User: The target is a bacterial glycosyl transferase family 1 domain-containing protein, possibly just one domain of it: MLVMPYKETQESSSAAVRYAISTNKPVVCTPISIFNDVCDIVHFSKDTSVQSIAQKIDELLENPKLLTAKDSTQREWIEVHDYREVSKRLQNIILNTQS

The starting design is an 81-residue minibinder: NRLIARAEEKGRAARLAARRRGLTMTAYAFIEDPNDVDAADFVFSISRSPADAAPPPESTPDIPVVEIIFDANGDVTEVIN

Here is the predicted structure of the unmutated complex.
Amino acid sequence: MLVMPYKETQESSSAAVRYAISTNKPVVCTPISIFNDVCDIVHFSKDTSVQSIAQKIDELLENPKLLTAKDSTQREWIEVHDYREVSKRLQNIILNTQS
Amino acid sequence: NRLIARAEEKGRAARLAARRRGLTMTAYAFIEDPNDVDAADFVFSISRSPADAAPPPESTPDIPVVEIIFDANGDVTEVIN
Repeated sequence: MLVMPYKETQESSSAAVRYAISTNKPVVCTPISIFNDVCDIVHFSKDTSVQSIAQKIDELLENPKLLTAKDSTQREWIEVHDYREVSKRLQNIILNTQS
Repeated sequence: NRLIARAEEKGRAARLAARRRGLTMTAYAFIEDPNDVDAADFVFSISRSPADAAPPPESTPDIPVVEIIFDANGDVTEVIN
């Protein structure tokens, strides 16, 4: 499981987000606007507090169905972005790390 | 070191949840500005052991990545540059 516990003041972090999604592992994010474009493929804590982030992590670890609920949507997202990004180095990295 | 302190602060929730379950936490720090480690972007991997952590991200001269490994007690055991 991966966690990106960013505060509202966090600017866009495309390298960190691309890495986290490329792993095909469940991802927990805080509910801030920089995650809007990946909102269907990550899990969100209630807010940015330590307690709410830990609570979401516990919820997913206790509930295997919830933990894997985003798996197919996440794979679809990765495939679409690899398919449409003709010259991107990350395409080869994602395909190689998935084997 | 200042990066470890940032990892401990940013990772409080992940470390708390991992410690409750006897799991480990690995922090990946993306150093987007080498002059401001406070601006590092973190991704935390929770796993049964450091060997089961998500694969390390690619570290490049443009965006170096530092790996910080915490044990099941939440203590730093290793820092990999």

Where do they meet?

Model: The binder's second strand pairs with the target's strand at M1 and V3. Its first helix lies against a helical stretch of the target from V50 to E62, while strand and loop residues gather around target A16 and Y19. All structures and binding changes here are computed, not measured.

The starting design is the current lead until a variant with stronger predicted binding replaces it, and only then are swaps carried forward.

User: What happens with I to M at position 46, in the binder's second strand, plus A to K at position 54, in a loop?

Model: Predicted binding is weaker. Methionine keeps isoleucine's backbone hydrogen bond with target M1 and its contact with I57. The loop alanine rests against target L2 and K25, whereas lysine only grazes Y19 and K25, and binder P55 loses its backbone hydrogen bond to target Y19. Either swap could be responsible.

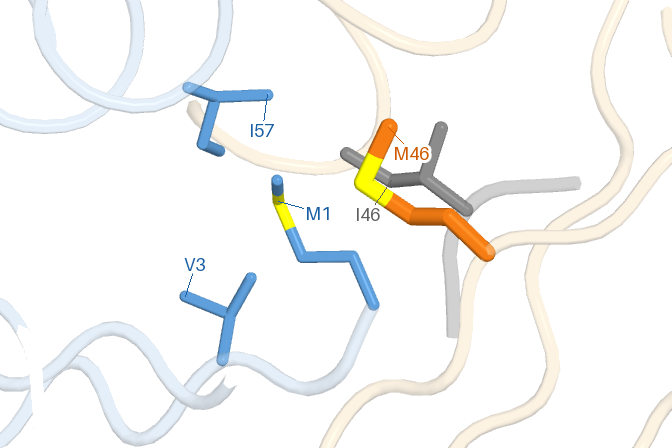
I to M at position 46 near target M1, V3 and I57, with the old side chain gray, the new one orange and target residues blue. Each close-up shows one of several predicted models, with close polar atoms joined by dashes; the text goes by what most predictions agree on, which may be fewer bonds.

User: And Y to D at position 28, in the first strand?

Model: Predicted binding is about the same. The tyrosine lies against target Y19, which the shorter aspartate hardly reaches. That ring contact seems dispensable, perhaps because other binder residues also surround Y19.

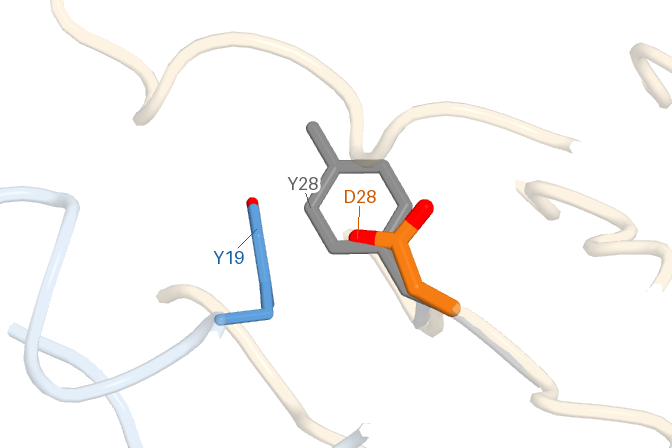
Y to D at position 28, beside target Y19.

User: What about R to K at position 12, in the first helix, with I to M at position 46?

Model: This pair weakens predicted binding. Lysine touches target V50 as arginine does, and methionine again keeps its contacts with target M1 and I57. Both weaker variants so far share that methionine, hinting that branched isoleucine suits the strand better, though neither isolates the swap.

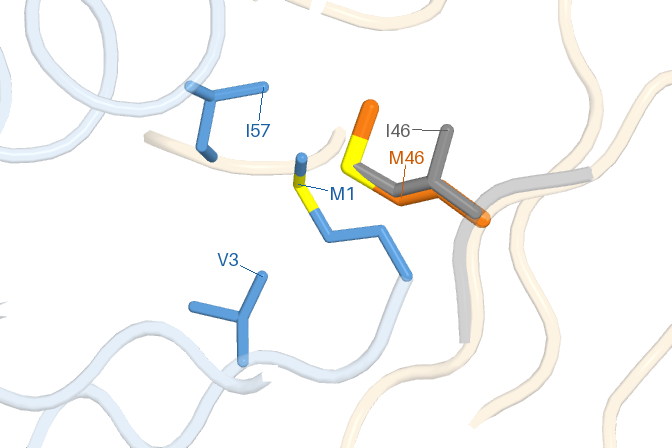
I to M at position 46, with target M1, V3 and I57.

User: How do two loop swaps fare, L to V at position 23 and E to D at position 32?

Model: They leave predicted binding essentially unchanged. Leucine only brushes target L61, and valine has no lasting contact. Glutamate skims target S13 and A15, while aspartate skims S12. Such marginal contacts probably leave little to lose.

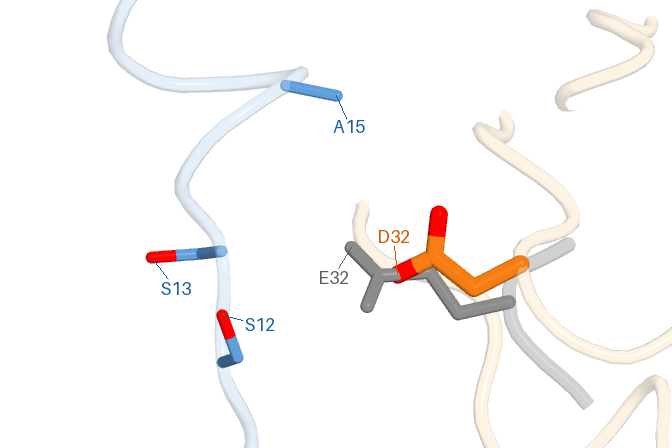
E to D at position 32, near target S12, S13 and A15.

User: Take F to L at position 42, in the second strand, with E to I at position 58, in a loop.

Model: Predicted binding holds steady. Position 42 hydrogen bonds to target Y6 through its backbone, which leucine does as well. Neither residue at binder position 58 stays in contact with the target.

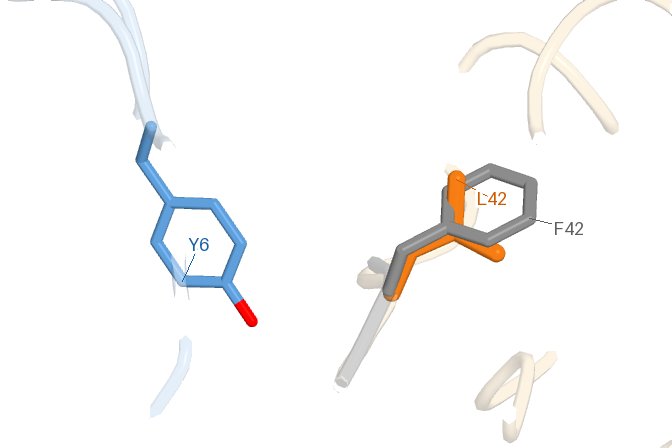
F to L at position 42, beside target Y6.

User: What does V to L at position 43, in the same strand, do?

Model: It makes predicted binding weaker. Valine nestles among target L2, M4, A16 and Y19. Leucine trades A16 for A20, and binder Y28 comes away from target Y19. Both side chains are hydrophobic, so the likely issue is shape: the pocket seems to prefer compact valine, which also favors strands.

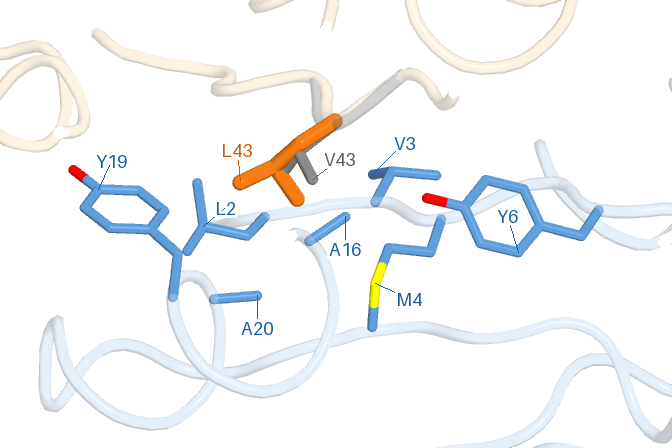
V to L at position 43, among target L2, M4, A16, Y19 and A20.

User: And A to N at position 13, in the first helix?

Model: Binding is predicted to be weaker. Alanine fits against target V50, I53 and A54. Asparagine gains a hydrogen bond to the backbone of target T48 but loses target A54, while binder R12 and I46 lose their packing on target V50 and I57. A larger, polar group probably disturbs this hydrophobic patch more than the bond repays.

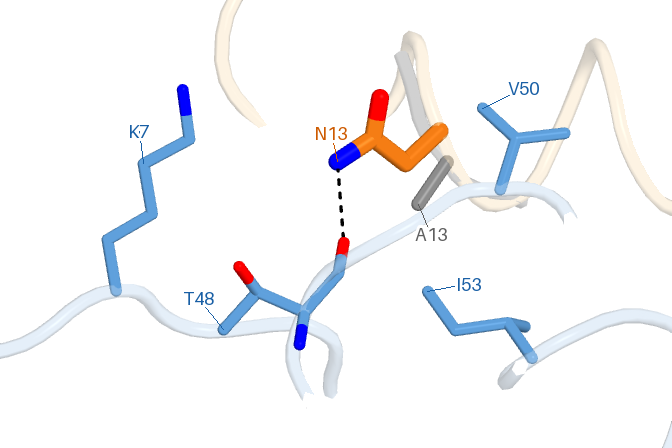
A to N at position 13 near target T48, V50 and I53, with the old binder laid onto the new pose.

User: What about F to M at position 30, in the first strand, with D to P at position 41, in a loop?

Model: Predicted binding is stronger, and this variant becomes the current lead. Methionine keeps phenylalanine's contacts with target A15 and A16 but not Y19. Proline gives up aspartate's hydrogen bonds to target Q10 and S13 while still resting on S13. Elsewhere, binder K10 gains a salt bridge with target E11. Proline may stiffen the loop leading into the pairing strand, but this variant alone cannot separate the two swaps.

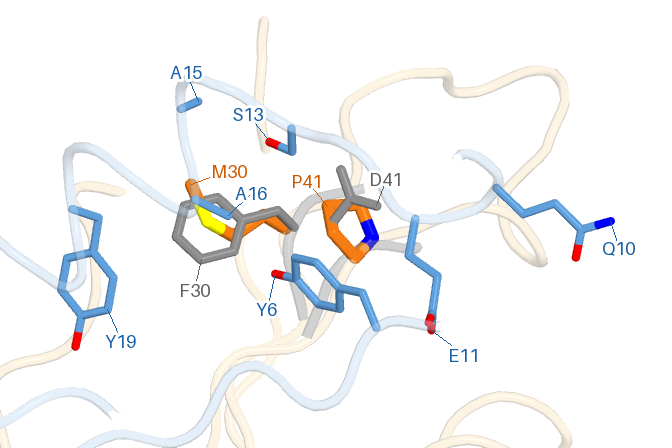
D to P at position 41 and F to M at position 30, with target Q10, E11, S13, A15, A16 and Y19.

User: How does R to H at position 21, in the first helix, fare?

Model: It strengthens predicted binding, so the current lead now carries H21, M30 and P41. Arginine forms salt bridges with target D58 and E62 and touches L61. Histidine instead hydrogen bonds to D58 and lies against all three, and binder L23 settles onto target L61. The ring's close fit may be worth more than salt bridges, which often contribute little when exposed to water.

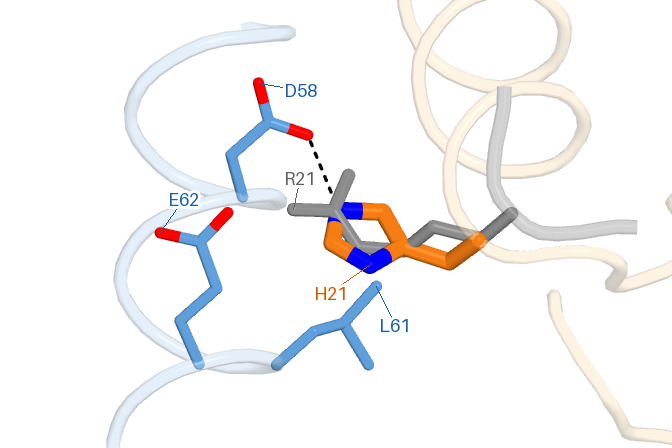
R to H at position 21, with target D58, L61 and E62.

User: And A to P at position 54 of the binder?

Model: There is no real change in predicted binding, so alanine stays. In the current lead it touches target L2, T23 and K25, and proline keeps L2 and T23. Another compact, nonpolar residue seems acceptable here.

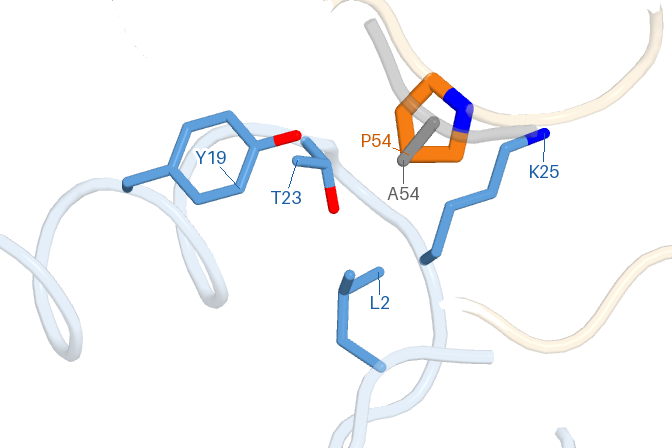
A to P at position 54, near target L2, Y19, T23 and K25.

User: What comes of P to A at position 57, also in a loop?

Model: Predicted binding comes out weaker. Proline sits against target Y19, which alanine scarcely reaches. Binder M30 moves its contact from target A15 to Y19, apparently without making up the loss. Proline rings pack well on aromatic ones, and this one may also hold the loop in shape.

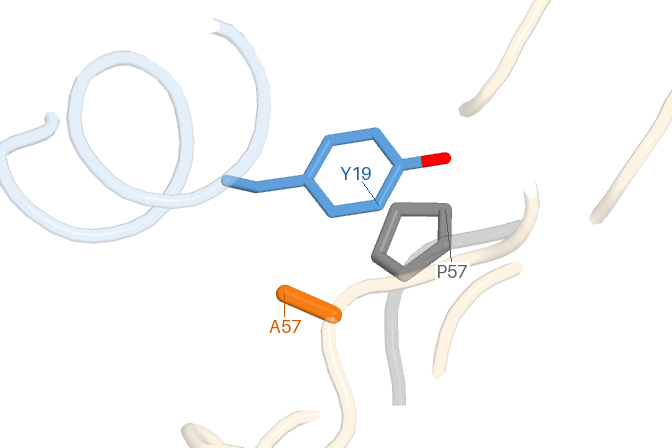
P to A at position 57, beside target Y19.

User: What about A to Y at position 17, in the first helix?

Model: Predicted binding is much weaker. Alanine lies against target A54 and I57. Tyrosine also reaches target D58 and L61 and hydrogen bonds to D58, but the binder shifts. Its R20 loses the salt bridge with target D58, and its R12 and A13 lose contact with target V50 and A54 respectively. The large ring probably does not fit between the helices.

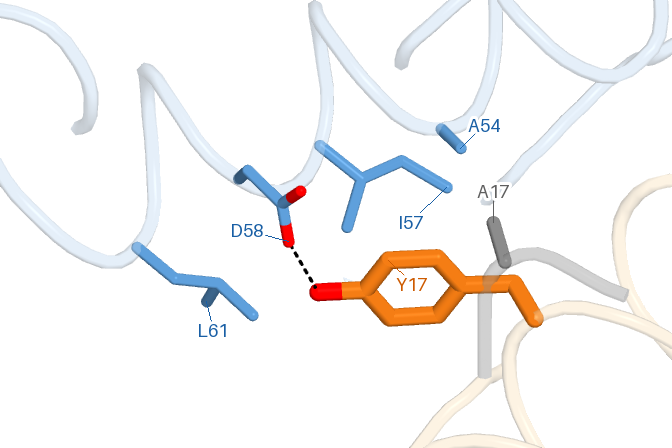
A to Y at position 17 near target A54, I57, D58 and L61, with the old binder laid onto the new pose.

User: And F to A at position 42?

Model: The result is far weaker predicted binding. The backbone hydrogen bond to target Y6 survives, so the contacts do not explain it. Since leucine is tolerated here in an earlier pair, a sizeable hydrophobic side chain may be needed to support the binder's own fold.

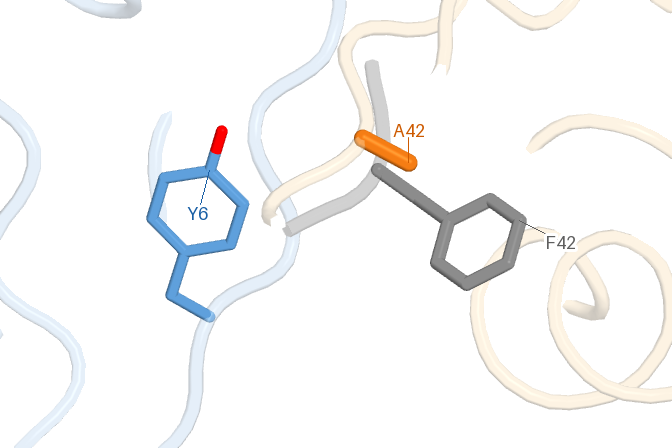
F to A at position 42, beside target Y6.

User: Take S to A at position 45, in the second strand, with P to R at position 64, in a loop.

Model: Predicted binding stays level, and neither swap is kept. Serine and alanine both just graze target M1 and L2, and position 64 has no lasting target contact with either side chain.

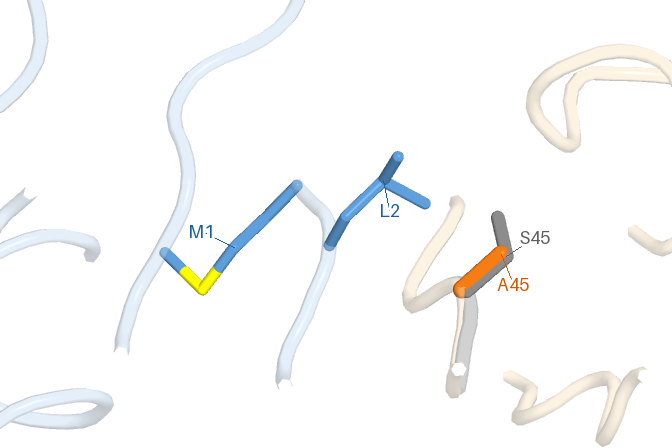
S to A at position 45, near target M1 and L2.

User: How about A to R at position 5, in the first helix, with E to K at position 58?

Model: Together they weaken predicted binding. Neither position holds a target contact before or after, so the interface offers no explanation. Both swaps make the binder more positive, but any role for charge is a guess.

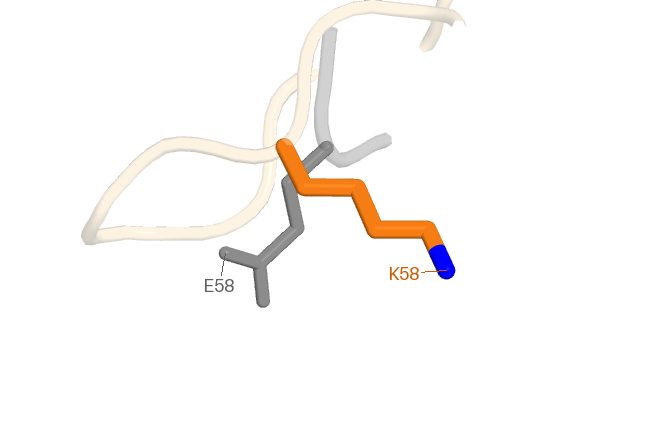
E to K at position 58, with no target residue close enough to draw.

User: What does M to F at position 30, restoring the original residue, do?

Model: Predicted binding is much the same, and the current lead keeps methionine. Both residues cover target A15 and A16, and phenylalanine adds Y19 to no evident benefit. This suggests that the earlier gain from changing binder positions 30 and 41 comes mainly from P41.

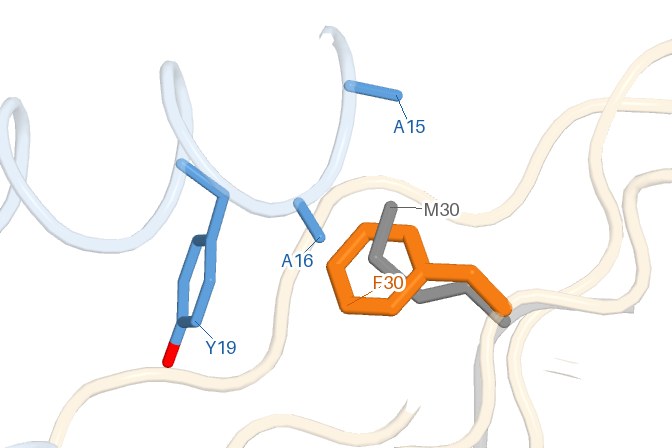
M to F at position 30, with target A15, A16 and Y19.

User: And A to F at position 13 with F to L at position 42?

Model: This variant has weaker predicted binding. At position 13, phenylalanine keeps target I53 and A54 but leaves V50 and reaches V3 and I57. Leucine retains the backbone bond to target Y6. Given leucine's earlier tolerance and the asparagine result, extra bulk at position 13 is the likelier cause.

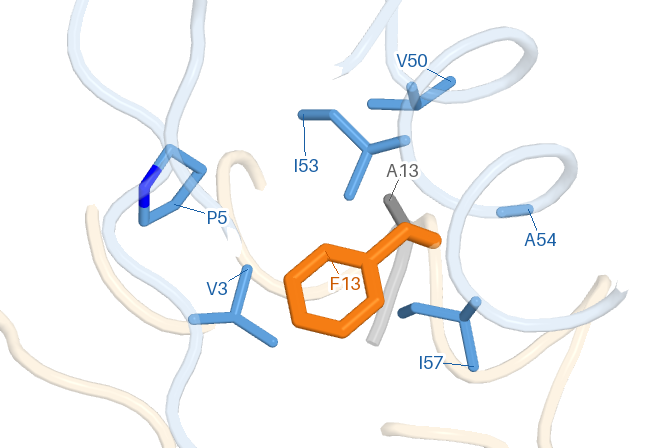
A to F at position 13, among target V3, P5, V50, I53, A54 and I57.

User: What about A to K at position 54 on its own?

Model: Predicted binding is weaker. Alanine's contacts with target L2, T23 and K25 dwindle to a glancing touch on K25. Binder P55 loses its backbone hydrogen bond to target Y19, and binder P57 comes off that ring. A long, positive side chain beside the target's lysine may displace the loop.

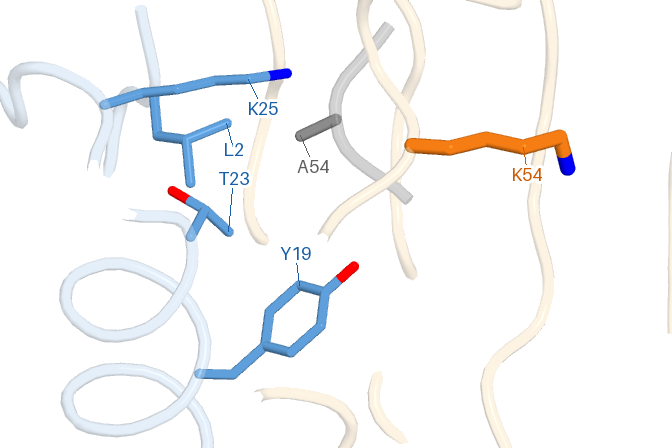
A to K at position 54, near target L2, Y19, T23 and K25.

User: How does A to L at position 17 fare with F to L at position 44, in the second strand?

Model: Binding is predicted to be far weaker. Leucine at 17 adds target D58 to alanine's contacts, while binder H21 loses target E62. Leucine at 44 keeps the backbone pairing with target V3 and the contact with P5, and also leans on V3. Crowding at 17 would fit the tyrosine result, but losing the ring at 44 may matter too.

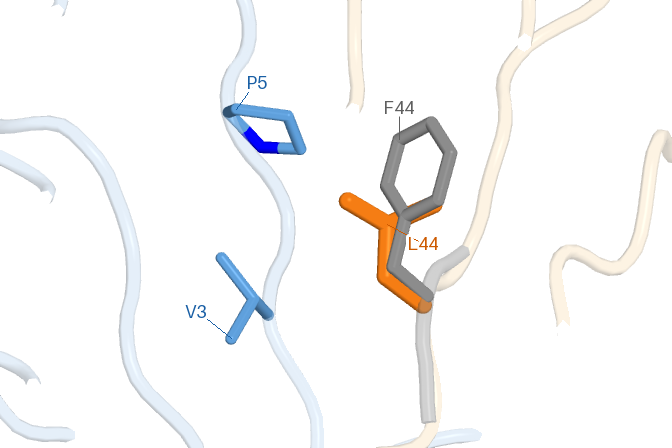
F to L at position 44, with target V3 and P5.

User: Which design comes out best, and what does this target want from a binder?

Model: The best design is the current lead: NRLIARAEEKGRAARLAARRHGLTMTAYAMIEDPNDVDAAPFVFSISRSPADAAPPPESTPDIPVVEIIFDANGDVTEVIN

Its predicted binding is stronger than the starting design's, and its interface is modelled with confidence. It carries R to H at position 21, F to M at position 30 and D to P at position 41.

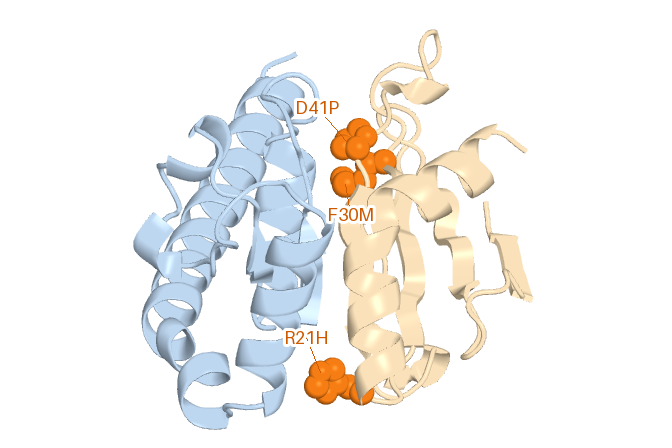
The final complex, with the target pale blue, the binder pale orange and side chains that differ from the start as orange spheres.

The predictions favor a binder strand whose backbone bonds to target Y6, V3 and M1 through positions 42, 44 and 46. They prefer a large hydrophobic residue at 42 and valine at 43. Binder F44 and I46 are worth keeping, though neither is changed alone.

On the binder's helix, they favor alanine at 13 and 17 against the target's V50 to I57 patch, with R20 bridging to target D58 and histidine at 21 against target D58, L61 and E62. Elsewhere in the binder, they favor proline at 57 against target Y19, probably proline at 41, and a compact nonpolar residue at 54. Methionine and phenylalanine serve about equally at 30.

They argue against bulk at binder positions 13 and 17, leucine at 43, lysine at 54, and trimming 42 or 57 to alanine. Against this target, a close fit appears to matter more than reaching additional residues.